# Mutating a minibinder against a bacterial CBS domain-containing protein

Target sequence: MESLKVQEYMNHYPVTFTENMSVEEAVLRFLKTKQIGGPVIDENYKLLGFISEGDVLAIMLESLYFNEHVAMIKDIMRKDVLSVKPYASIIELGQSMRENKPKVYPVIDDDDNLLGTISRNEVLQACYQHGRARLSIEKEHAAV

Starting minibinder: SRAEFERRIADLVAEFQKEFKKLNKKVAKNFALLDSTGSGKKKAEYQKEISKLLDQIVALHEKMQAKEQKEEEKQAAEEAAEAQ

Computed backbone of the complex, before any changes:
Amino acid sequence: MESLKVQEYMNHYPVTFTENMSVEEAVLRFLKTKQIGGPVIDENYKLLGFISEGDVLAIMLESLYFNEHVAMIKDIMRKDVLSVKPYASIIELGQSMRENKPKVYPVIDDDDNLLGTISRNEVLQACYQHGRARLSIEKEHAAV
Amino acid sequence: SRAEFERRIADLVAEFQKEFKKLNKKVAKNFALLDSTGSGKKKAEYQKEISKLLDQIVALHEKMQAKEQKEEEKQAAEEAAEAQ
């Protein structure tokens, strides 16, 4: 029976951000993609931080209220980013995804290269598919 | 085979990263032009181009997800046929 690994269920094609991207550009990306957050990477696809739609909204509201210039992503991004490894257990990740924890995690390898993202939805899909596969195996054994 | 499937997924990821990088460079160029122009007419042109490029980024993400879905369905069908 195969273990459920993050790399098998993760999103390989996340929308990403860069340090020198303006908050205005990030807003447009959130509006077009409808993502709620994404990783900030360097030119070598190394993880530098994370930015959420909520973080950007807070800055936009301050800019509108005070008529101030909008910052760059590096000025507002979260730098202490909870991440997961591609070989990590989906089950263990799902157990750790409680209230007040990230809804989306960057997936990084041992060299901090960004491989993708994994969300609660993808964890739920993996658990559902695993339960369905297990039920099918049990039906086959019972019929023998 | 499973190894061939994993190679195909790696190829899709490489395609995405290459195309995404190209589109990002074009978006950055147009934002720089937008910020440096004093002409309202040219500003509108750059804003339109930025919006078009962002739509292409969305389309790229959707294309790659659809291609991956097809590979997953093909692999699942092959595995089911072998288990007959």

The site on this CBS domain-containing protein includes a loop carrying H12 and Y13, a helix carrying E24, E25, L28, R29, K32 and T33, and further loop residues such as S22, Y45 and L114. The 84-residue binder meets it with two helices.

None of these binders has been made or assayed, so all structures and binding effects are predictions. Each mutant is built from and compared with the reference, the best design up to that point. All mutations are in the binder.

## Around target Y13, Y45 and the helix

Binder Q17, in helix 1, rests against target Y45, while Q65, in helix 2, grazes target N11 and Y13. What does Q17→W/Q65→H do?

Result: Predicted binding is weaker, and no reliable pose emerges. A bulky ring may suit position 17 poorly, but either mutation could be responsible.

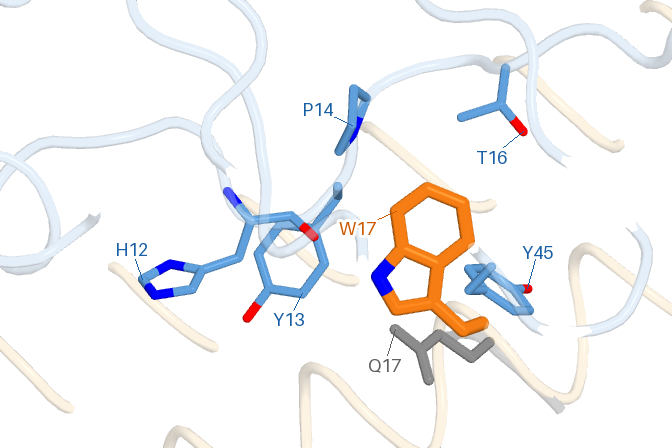
Q17→W is overlaid on the reference pose, with the old side chain gray, the new one orange and target residues, including Y13 and Y45, blue. Only one of the repeated predictions is pictured each time, with dashes for its possible hydrogen bonds; a bond that most other predictions lack is treated as absent in the text.

Binder F31, in helix 1, lies against target E24, E25 and L28, and E68, in helix 2, hydrogen-bonds to target H12 and Y13. How does F31→H/E68→Y fare?

Result: The predicted loss is large, and the binder's placement becomes uncertain. Reduced hydrophobic packing, disrupted hydrogen bonds or both could account for it.

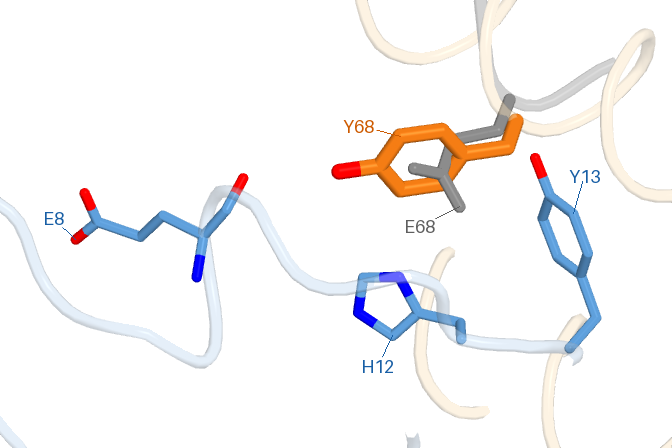
E68→Y is shown with target E8, H12 and Y13.

In helix 2, binder H61 touches target Y13 and hydrogen-bonds to its backbone. What follows from H61→M?

Result: This is a much poorer predicted binder, with no dependable pose. Methionine cannot replace histidine's hydrogen bond, which may matter in this particular sequence.

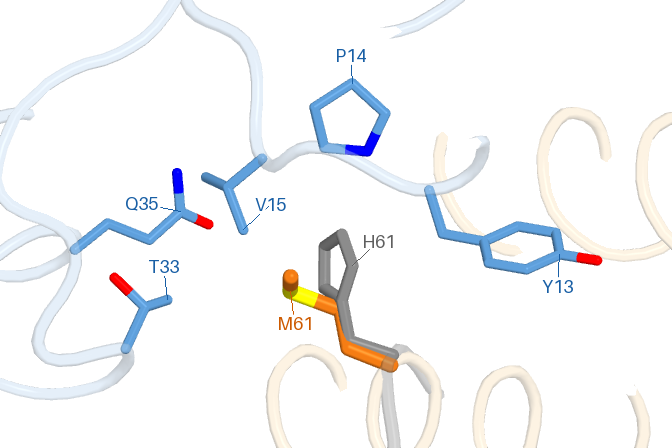
H61→M is overlaid on the reference pose near target Y13, V15 and T33.

What if binder Q17, beside target Y45, changes alone through Q17→M?

Result: Predicted binding weakens. The complex cannot be modelled with confidence, but since methionine is similar in size, glutamine's polar tip may be useful here.

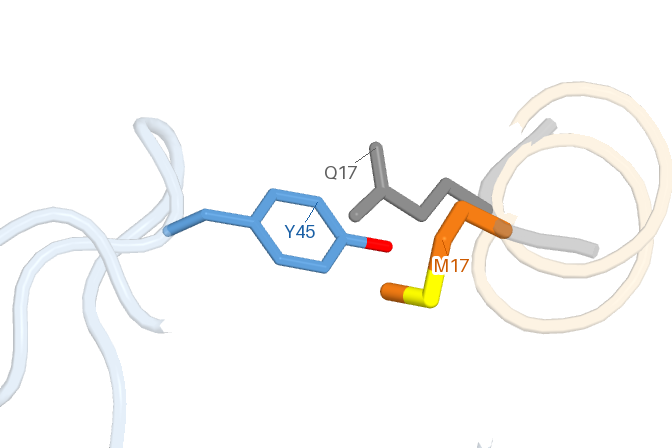
Q17→M is superimposed on the reference pose beside target Y45.

Binder L54, in helix 2, nestles against target L28 and K32, while Q65 only brushes target N11 and Y13. How does L54→R/Q65→M compare?

Result: Predicted binding is far weaker, and the pose is unresolved. Arginine would bring positive charge into a hydrophobic contact near target R29 and K32, a plausible cause, although Q65→M may contribute.

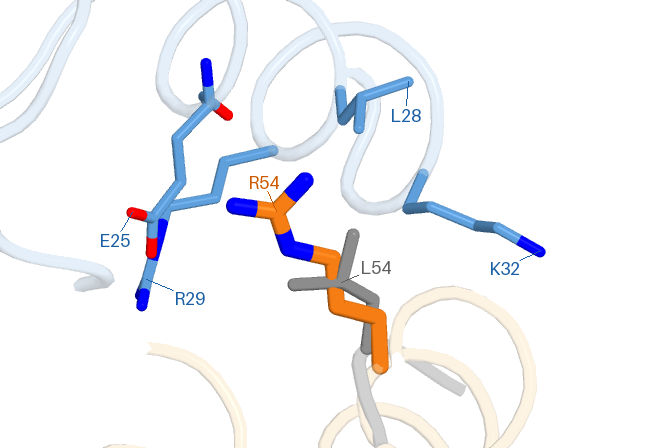
L54→R is placed on the reference pose among target E25, L28, R29 and K32.

The ring of binder F31 covers target E24, E25 and L28. What is the effect of F31→R?

Result: There is a predicted loss, without a trustworthy pose. Despite its glutamates, this patch may prefer a ring lying across their carbon chains and the leucine to an opposite charge.

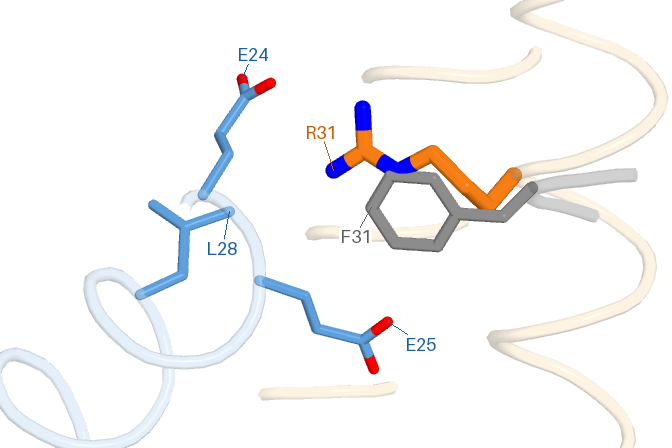
F31→R appears with target E24, E25 and L28.

Binder H61 meets target Y13 through both packing and a backbone hydrogen bond. What happens with H61→W?

Result: Predicted binding is much weaker. No firm pose shows why, though tryptophan may be too bulky and rigid to fit beside the loop.

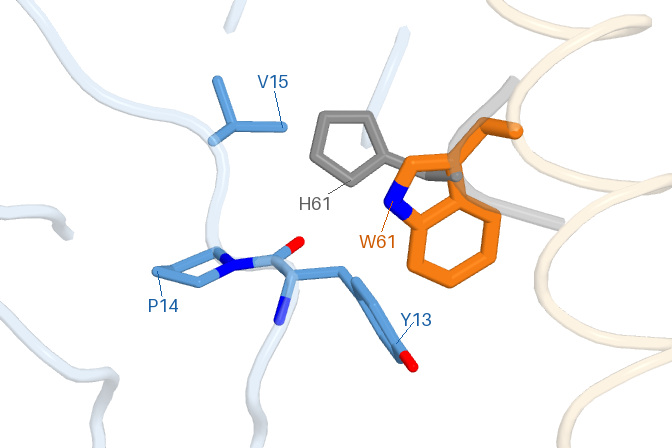
H61→W is laid over the reference pose by target Y13, P14 and V15.

## Around target S22, H12 and R29

Binder D35, in helix 1, has no consistent target contact, and M64, in helix 2, leans on target Y13. What comes of D35→Y/M64→Y?

Result: Predicted binding is stronger, and this mutant becomes the reference. Binder Y35 hydrogen-bonds to target S22 and E24, and Y64 keeps the contact with target Y13, although binder D55 stops packing against target K32. Replacing an acid near target E24 with a longer hydrogen-bond donor may help, but neither mutation is assessed alone.

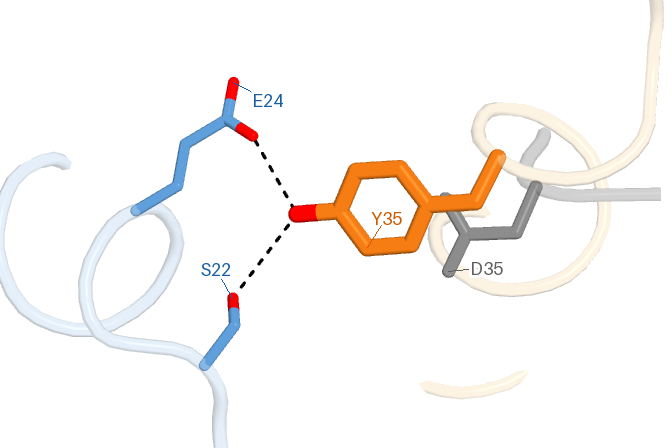
D35→Y is drawn with target S22 and E24.

Binder Y64 now sits against target Y13. How does Y64→R affect the design?

Result: A large predicted loss follows, leaving the pose in doubt. Methionine and tyrosine are both accommodated here, suggesting a preference for uncharged packing.

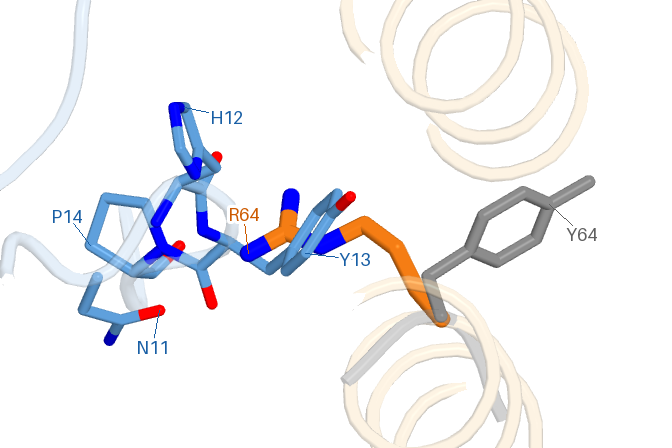
Y64→R is overlaid on the reference pose near target N11 through P14.

In helix 1, binder V13 contacts target H12 and Y13. Does V13→T make a difference?

Result: The mutant is a poorer predicted binder. Threonine only skims those two residues. It resembles valine in shape but trades a methyl for a hydroxyl, so the lost hydrophobic surface probably matters.

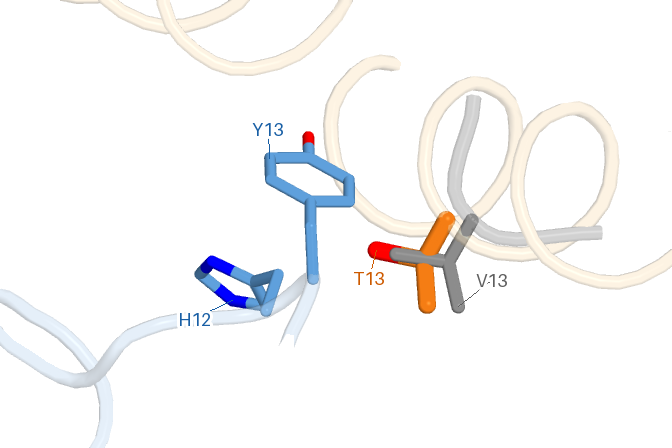
V13→T is shown beside target H12 and Y13.

Also in helix 1, binder F20 now lightly touches target T16, R29 and Y45, while N24 hydrogen-bonds to target R29. What does F20→W/N24→E bring?

Result: Binding is predicted to weaken. Binder W20 settles against target I41 and Y45, binder E24 forms a salt bridge with target R29, and binder L54 gains contact with that arginine. However, the new glutamate lies close to target E25, and repulsion may outweigh these additions. The tryptophan's own effect is unknown.

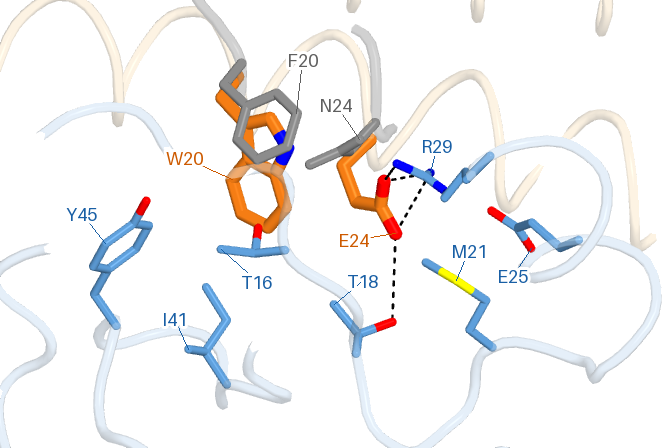
F20→W/N24→E appears with target residues including E25, R29, I41 and Y45.

Binder V13 abuts target H12 and Y13, and F31 spans target E24, E25 and L28. Where does V13→A/F31→M stand?

Result: It gives a predicted loss. Alanine hardly reaches the loop, and methionine retains packing only with target E25. Thinner coverage at either patch is a likely cause.

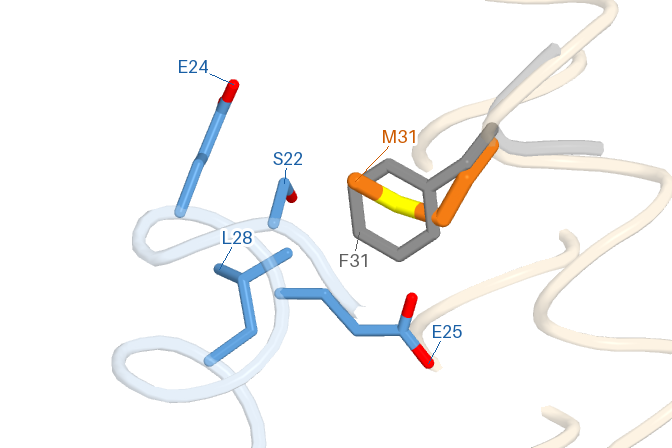
F31→M is drawn with target S22, E24, E25 and L28.

Binder E68 lies against target H12 and Y13 and hydrogen-bonds to both. What does E68→V do?

Result: Predicted binding is far weaker, with no reliable placement. Valine's short, nonpolar side chain cannot accept hydrogen bonds, which probably explains the loss.

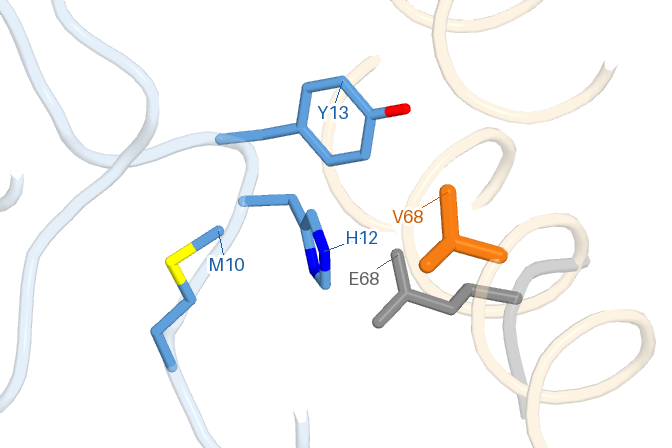
E68→V is shown with target M10, H12 and Y13.

## The target's Y45 and Y13 loops

Binder Q17 still rests on target Y45. How does Q17→R fare?

Result: A predicted gain makes this the reference, with Y35 and Y64 retained. Arginine preserves the contact with target Y45 and adds a hydrogen bond to the backbone of target L114. Its longer reach and donor-rich tip are the likely advantage.

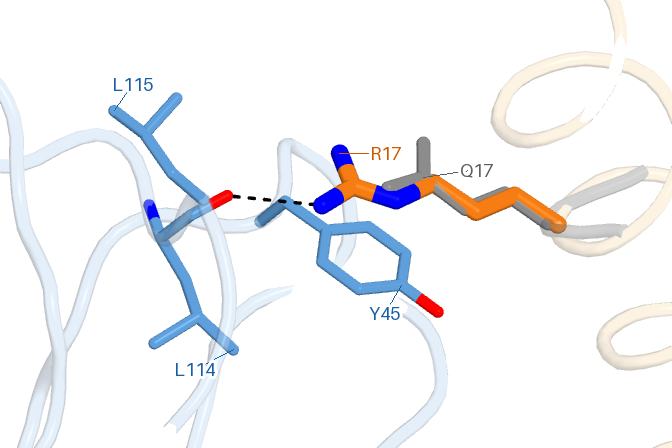
Q17→R appears with target Y45, L114 and L115.

Binder R17 engages target Y45 and the L114 backbone, while H61 hydrogen-bonds to the backbone of target Y13. What follows from R17→M/H61→Y?

Result: The mutant is a far poorer predicted binder, and its pose is uncertain. Methionine gives up arginine's hydrogen bond and tyrosine may crowd the loop, but their effects cannot be separated.

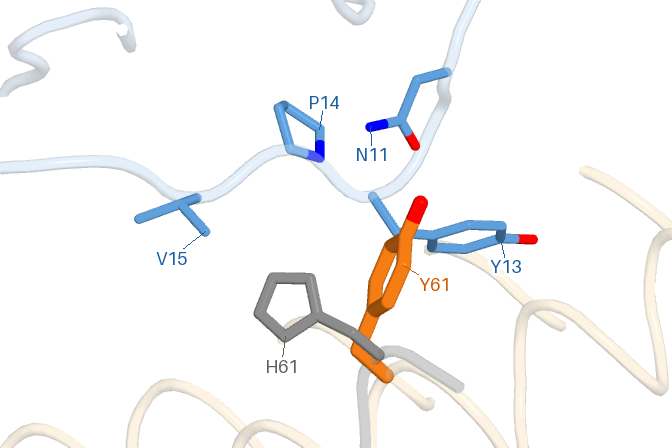
H61→Y is superimposed on the reference pose near target N11, Y13, P14 and V15.

Binder I9, in helix 1, touches target H12, and R17 links target Y45 and L114. What happens with I9→S/R17→L?

Result: The predicted loss is large, and no convincing pose is found. Serine offers less hydrophobic surface and leucine lacks a hydrogen-bonding tip, so either could be costly.

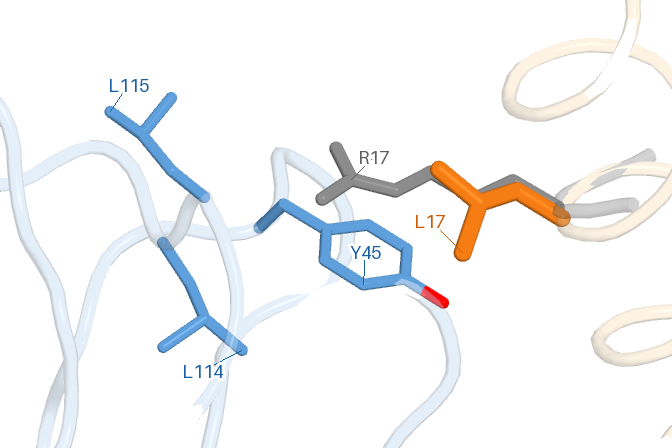
R17→L is placed on the reference pose beside target Y45, L114 and L115.

Binder F20 makes glancing contact with target T16, R29 and Y45, and H61 packs against and hydrogen-bonds to target Y13. How does F20→N/H61→M compare?

Result: Predicted binding is much stronger, and both mutations are kept. Binder M61 fits against target Y13 and T33, while N20 just brushes target Y45. Elsewhere, binder D55 regains its packing against target K32 and binder Q65 settles onto target Y13, while binder V27 loses contact with target E25.

H61→M alone gives a large predicted loss in the starting design, so context matters. Shrinking residue 20 may let the helices shift to accommodate methionine, but binder R17, Y35 and Y64 also differ from that earlier setting, and the contacts do not settle the cause.

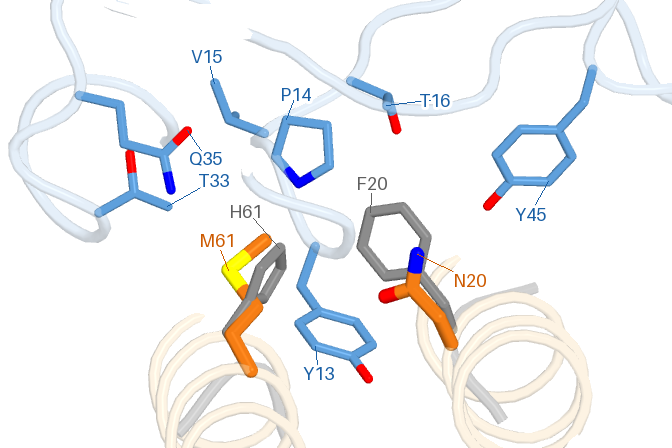
F20→N/H61→M is shown with target residues including Y13, T16, T33 and Y45.

## The whole interface

The best design carries Q17→R/F20→N/D35→Y/H61→M/M64→Y. It is a far better predicted binder than the start, with a confidently modelled interface.

Its sequence: SRAEFERRIADLVAEFRKENKKLNKKVAKNFALLYSTGSGKKKAEYQKEISKLLDQIVALMEKYQAKEQKEEEKQAAEEAAEAQ

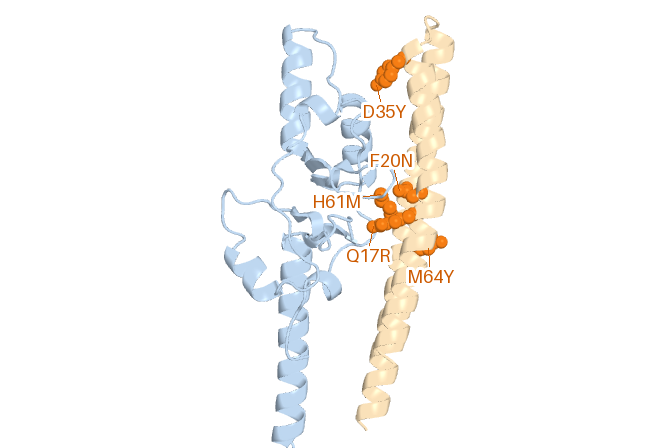
The whole complex shows the target in pale blue and the binder in pale orange, with side chains that differ from the start as orange spheres.

Around target H12 and Y13, the predictions favor uncharged packing from binder V13, F16, M61 and Y64, together with hydrogen bonds from binder E68. Methionine at 61 is favored only in the sequence that also has N20, so the pair is best kept together in that setting.

Along the target helix, they favor an aromatic ring at binder position 31 and a hydrophobic leucine at 54. Polar contacts flank these: binder Y35 with target S22 and E24, binder N24 with target R29, and binder S51 and D55 with target K32. At binder position 17, they favor arginine, a long donor that lies against target Y45 and reaches the L114 backbone.

In the binder, the predictions argue against threonine at 13, hydrophobic replacements at 17, arginine at 31 or 64, large rings at 61 and removal of the glutamate at 68. Serine at 9, an acid at 24 and arginine at 54 also look unfavorable, though that evidence comes only from paired mutations.